Changes to an antibody Fv directed at a PAAR-domain protein

The binder covered a patch of strands and loops, bearing histidines and aliphatic side chains, on a zinc-binding Pro-Ala-Ala-Arg (PAAR) domain protein involved in type VI secretion in Pseudomonadota. All structures and binding outcomes described here were predicted by computation, and none was measured.

Target sequence: MSKPLIIVGDSHSHGGNVLNSSADMDIGGKLVACEGDEALCHVHGLTKIGAATSNITCGGRRVACDGDRLACGAVLKASQDAVDCF

Starting Fv: VH: EVQLVQSGAEVKKPGASVKVSCKASGYTFTLRAIHWVRQAPGQGLEWIGGILALGDVTKYRQKFQGRVTMTADTSTSTVYMELSSLRSEDTAVYYCARLRMKYSYGSGGENESVWGQGTLVTVSS VL: DVQVTQSPSSLSASVGDRVTITCRSSQSLDYEDYGEGMSWYLHKPGKAPQLLIYEGSNRASGVPDRFSGSGSGTDFTLTISSLQPEDFATYYCMQDDDLPLTFGQGTKVEIK

Residues were numbered sequentially along each chain rather than by an antibody scheme. Each design was made from the current lead, initially the starting Fv.

The first design changed heavy-chain Leu52 to Tyr and Lys102 to Thr. The leucine had rested on target Leu40 and Gly45, while the lysine lay near target Arg69 and Gly73 and shared a backbone hydrogen bond with Ala71. With these changes, predicted binding came out far weaker than for the current lead. No reliable pose emerged, and neither change could be blamed individually.

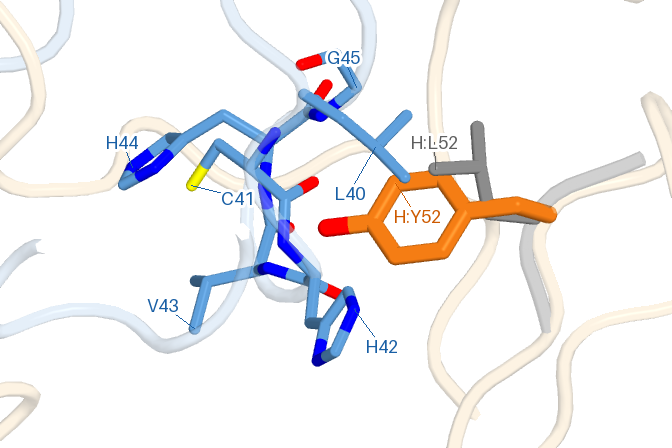
Heavy-chain Leu52 to Tyr, overlaid on the earlier pose near target Leu40 and Gly45, with the old side chain gray, the new one orange and target residues blue. Here and below, any dashes link polar atoms that lie close in one sampled model; some don't hold up in repeat predictions, and the text doesn't count them.

The next design changed heavy-chain Leu31 to Tyr, Met101 to Asn and Lys102 to Pro, and light-chain Tyr34 to Ile. On the target, the leucine had contacted Leu46, the methionine His44, Thr47 and Cys72, and the lysine Ala71 and Gly73; the tyrosine grazed Arg69. Benchmarked against the current lead, the variant ranked about equally for predicted binding. The asparagine hydrogen-bonded to the backbone of target His44 and Leu46, while proline, which lacks an amide hydrogen, lost the bond to Ala71. Gains and losses may have cancelled.

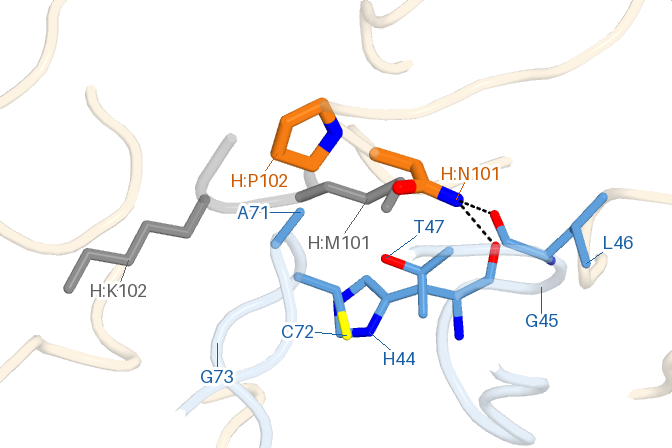
Heavy-chain Met101 to Asn and Lys102 to Pro, with target His44, Leu46 and Ala71.

Heavy-chain Leu52 to Met and Leu54 to Trp were combined with light-chain Asp33 to Lys and Asp97 to Thr. The leucines had covered target Leu40, Gly45 and Leu46, whereas the aspartates made little contact. The prediction was a far worse binder. The complex could not be placed reliably, possibly because the leucines' replacements fitted poorly around target Leu40.

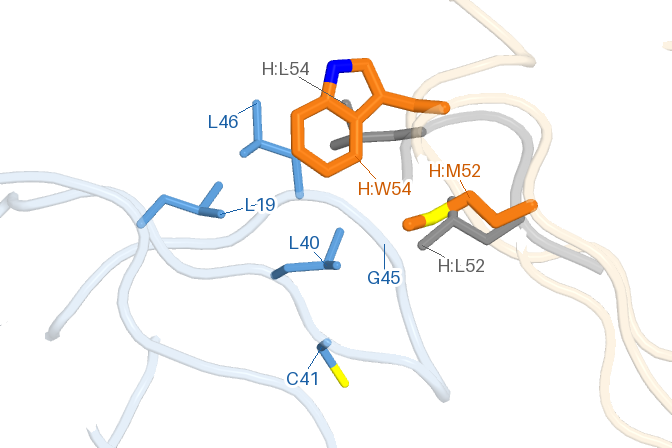
Heavy-chain Leu54 to Trp and Leu52 to Met, overlaid on the earlier pose near target Leu40 and Leu46.

Heavy-chain Leu31 to Tyr, at target Leu46, was then paired with light-chain Asp97 to Glu, where the aspartate had brushed target Ser13 and His14. Modelled binding came out about equal to that of the current lead. The tyrosine kept the packing and the backbone hydrogen bond, which needs no particular side chain. The glutamate hydrogen-bonded to target Ser13 without evident benefit.

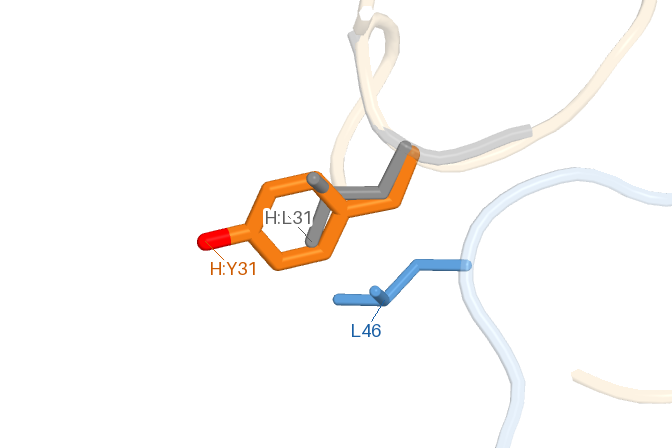
Heavy-chain Leu31 to Tyr, with target Leu46.

Heavy-chain Lys102 to Arg was tested alone, replacing the lysine that bonded to target Ala71 near Arg69. Against the current lead, this variant ranked lower for predicted binding. Its pose was uncertain, but a bulkier cation may have been harder to accommodate beside the target's positive charge.

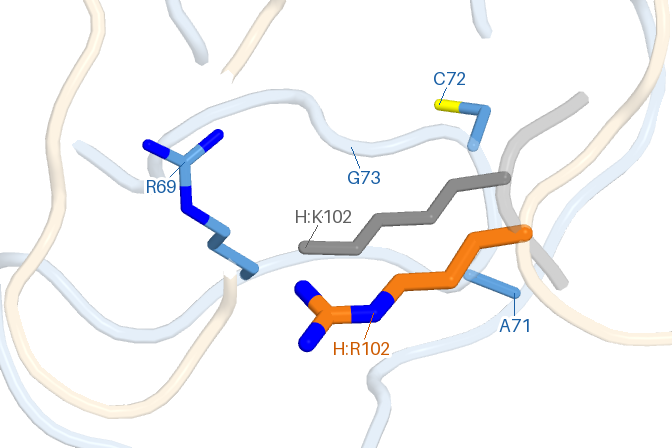
Heavy-chain Lys102 to Arg, with target Arg69 and Ala71.

Light-chain Asp98 to Glu lengthened a side chain that only skimmed target Ser13. The result was a better predicted binder, which became the current lead. The glutamate's contact was equally slight, leaving the gain unexplained.

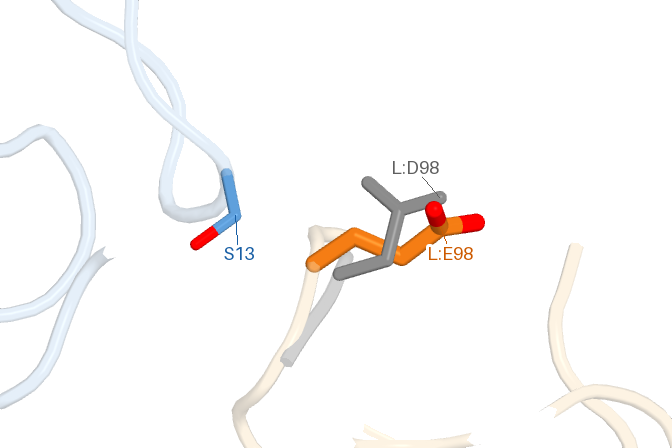
Light-chain Asp98 to Glu, with target Ser13.

Heavy-chain Arg100 to Leu removed a charged residue in marginal contact with target His44. Computed binding came out level with that of the current lead. The leucine also hardly reached the target, suggesting that this side chain mattered little.

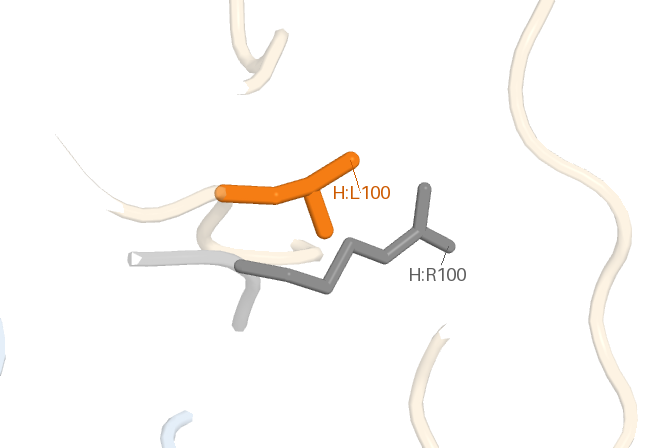
Heavy-chain Arg100 to Leu, with no target residue near enough to draw.

Heavy-chain Leu52 to Val and Val57 to Trp altered residues lying on target Leu40 and Gly45, and on His42, respectively. The variant ranked below the current lead for predicted binding. The tryptophan still met target His42, but heavy-chain Lys59 no longer did, and heavy-chain Val52 and Leu54 both missed target Leu40. Poorer coverage of this hydrophobic patch probably contributed.

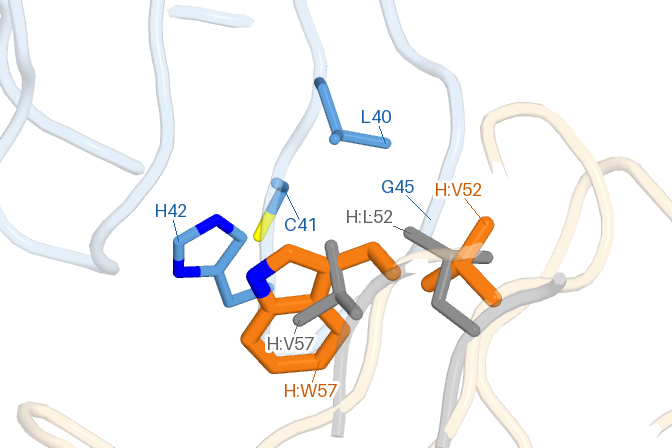
Heavy-chain Leu52 to Val and Val57 to Trp, with target Leu40, His42 and Gly45.

Heavy-chain Leu52 to Tyr, at target Leu40 and Gly45, was next joined by light-chain Asp96 to Ser, at the fringe of target His14, Val43 and His44. The modelled outcome was a far worse binder, with no dependable pose. Since both designs carrying this tyrosine fared alike, its ring was plausibly too large for the site.

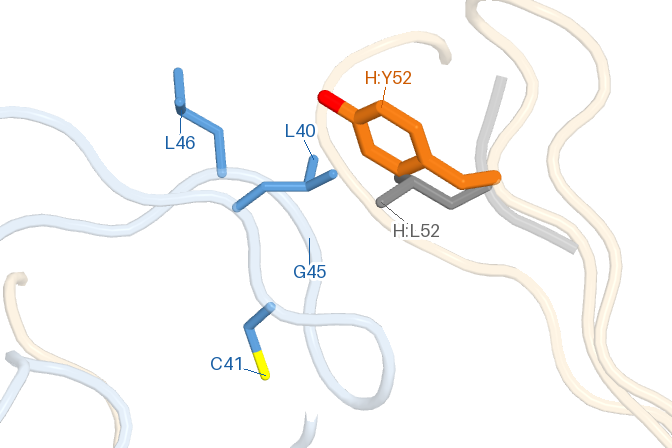
Heavy-chain Leu52 to Tyr, overlaid on the earlier pose near target Leu40, Gly45 and Leu46.

Heavy-chain Gly55 to Asp and Ser104 to Pro replaced two residues without persistent target contacts. With them, predicted binding came out stronger than for the current lead, and both were kept. The aspartate lay against target Leu40 and hydrogen-bonded to His42, while light-chain Tyr31 gained a hydrogen bond to target His14. The proline stayed off the target but may have stiffened its loop, so the credit could not be divided.

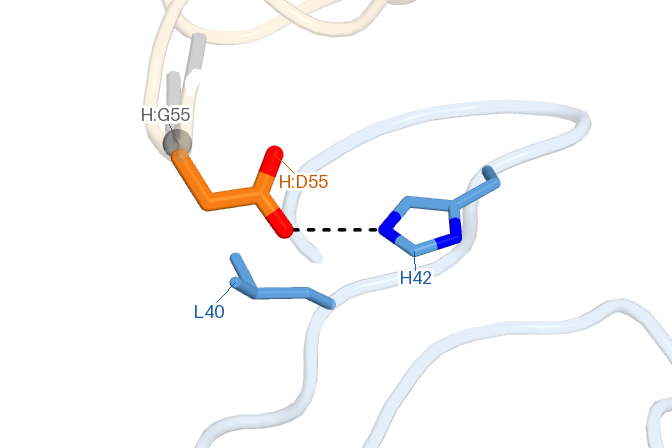
Heavy-chain Gly55 to Asp, with target Leu40 and His42.

Heavy-chain Asp55 to Glu and Leu99 to Ile came with light-chain Tyr31 to Phe and Glu32 to Gln. The aspartate and tyrosine had hydrogen-bonded to target His42 and His14, and the leucine and glutamate had grazed target Val43 and Arg69. Benchmarked against the current lead, the variant ranked far lower for computed binding. Both histidine bonds disappeared, a likely cause: phenylalanine lacks the hydroxyl, and glutamate may have carried its carboxylate too far.

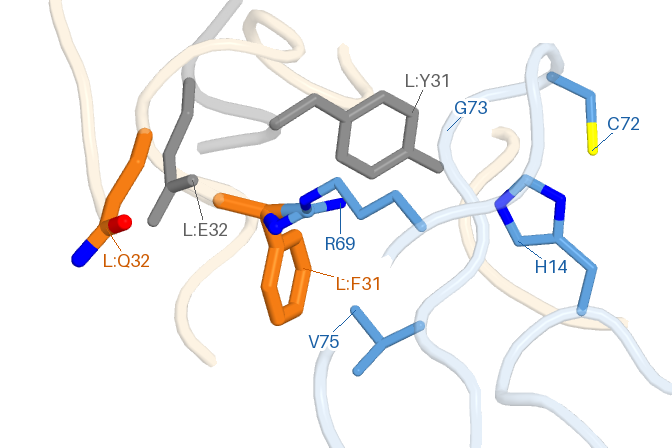
Light-chain Tyr31 to Phe and Glu32 to Gln, with target His14 and Arg69.

Heavy-chain Leu31 to Asp, at target Leu46, was paired with light-chain Tyr31 to Glu, at target His14 and Gly73. The prediction was a better binder, and it became the current lead. The aspartate preserved the contacts with target Leu46, the glutamate kept a hydrogen bond to His14, and light-chain Glu32 settled against target Arg69. Extra negative charge near that arginine may have helped, although neither change was tested alone.

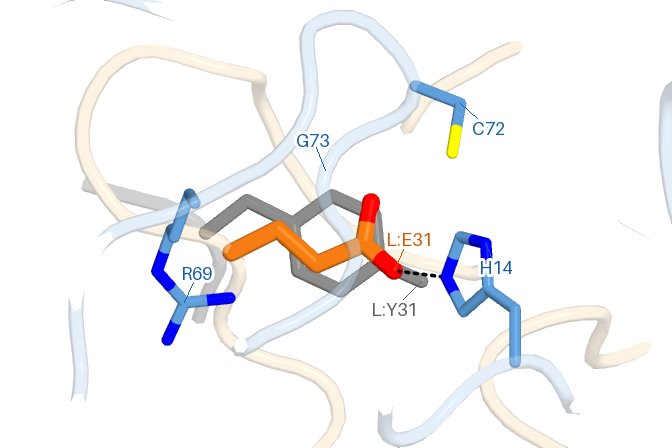
Light-chain Tyr31 to Glu, with target His14, Arg69 and Gly73.

Heavy-chain Lys102 to Arg then accompanied light-chain Asp97 to Tyr. By now the lysine had no stable contact, and the aspartate only brushed target Ser13 and His14. Expected binding came out about equal to that of the current lead. Both new residues remained peripheral, perhaps explaining why arginine was tolerated this time.

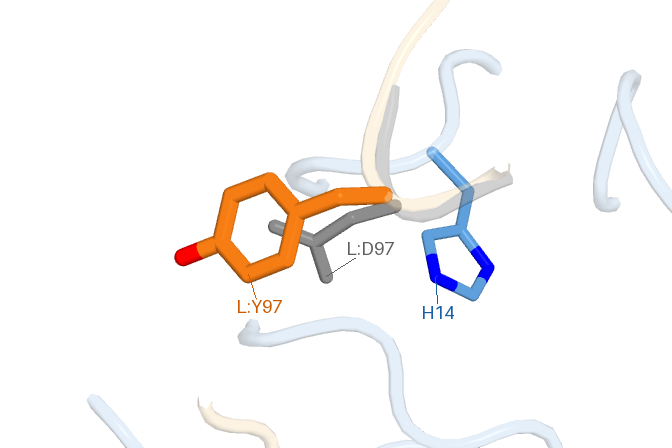
Light-chain Asp97 to Tyr, with target His14.

Another design changed heavy-chain Asp31 to Asn, His35 to Ala and Val57 to Ala, which had contacted target Leu46, Val43 and His42, respectively. It also changed light-chain Tyr34 to Trp, over target Arg69, Ala71 and Gly73. It ranked far below the current lead for predicted binding. Heavy-chain Asn31 and Ala57 kept their contacts, but Ala35 lost the packing and hydrogen bond to target Val43. Light-chain Trp34 disengaged, and Glu32 lost its salt bridge to target Arg69. Either set of losses could have been responsible.

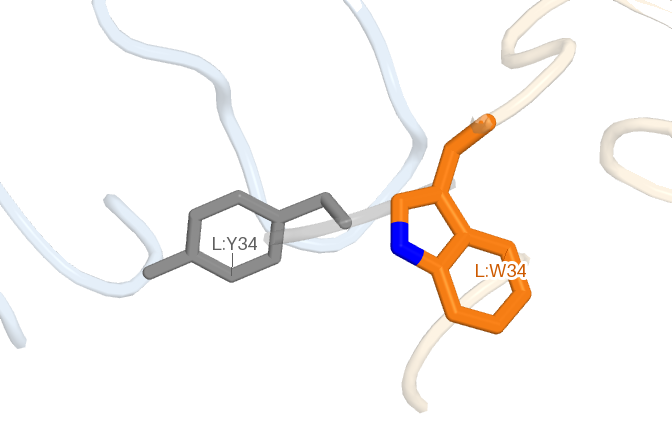
Light-chain Tyr34 to Trp, with the old binder overlaid on the new pose and no target residue near enough to draw.

Heavy-chain Ala33 to Val and Thr58 to Ala were combined with light-chain Glu32 to Gly and Asp97 to Tyr. The original alanine had touched target His44 and bonded to its backbone, the glutamate had paired with target Arg69, and the others made little contact. The computed result was a better binder, and all four changes were kept. The valine retained the backbone bond and spread across target His42, Val43 and His44. This added packing may have outweighed the lost salt bridge, though its effect was not isolated.

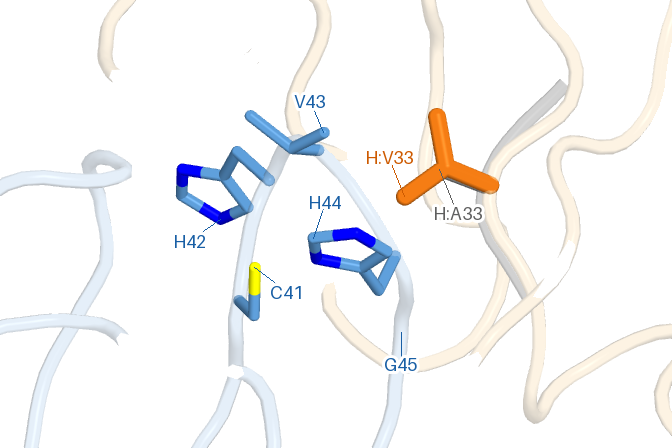
Heavy-chain Ala33 to Val, with target His42, Val43 and His44.

This design was the best overall, with a confidently modelled interface and predicted binding far stronger than at the start.

Final Fv: VH: EVQLVQSGAEVKKPGASVKVSCKASGYTFTDRVIHWVRQAPGQGLEWIGGILALDDVAKYRQKFQGRVTMTADTSTSTVYMELSSLRSEDTAVYYCARLRMKYPYGSGGENESVWGQGTLVTVSS VL: DVQVTQSPSSLSASVGDRVTITCRSSQSLDEGDYGEGMSWYLHKPGKAPQLLIYEGSNRASGVPDRFSGSGSGTDFTLTISSLQPEDFATYYCMQDYELPLTFGQGTKVEIK

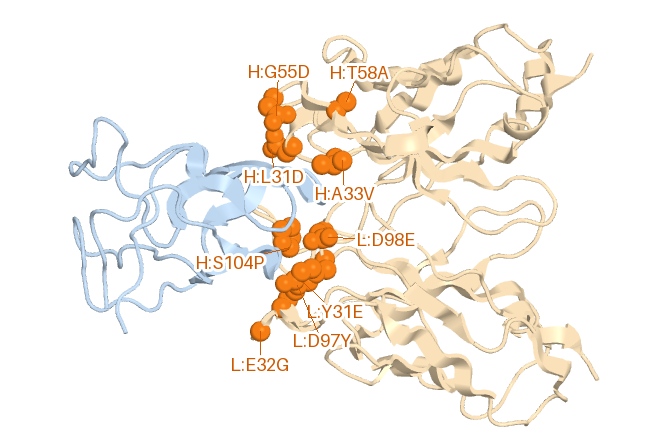
The final complex, with the target pale blue, the binder pale orange and side chains differing from the start as orange spheres.

Overall, the predictions favored backbone hydrogen bonds from heavy-chain positions 31 and 33 to target Leu46 and His44, with varied side chains tolerated at the former and a small aliphatic one at the latter. Around them, the preferred heavy chain placed His35 on target Val43, Leu52 and Leu54 on target Leu40, Asp55 at target His42, and Tyr105 at target Glu38. The preferred light chain offered target His14 a hydrogen-bonding side chain from position 31, laid Tyr34 over target Arg69, and carried Glu98. The predictions disfavored designs that replaced heavy-chain Leu52 or His35 or gave up the bonds to target His14 and His42, although that evidence came only from combined changes.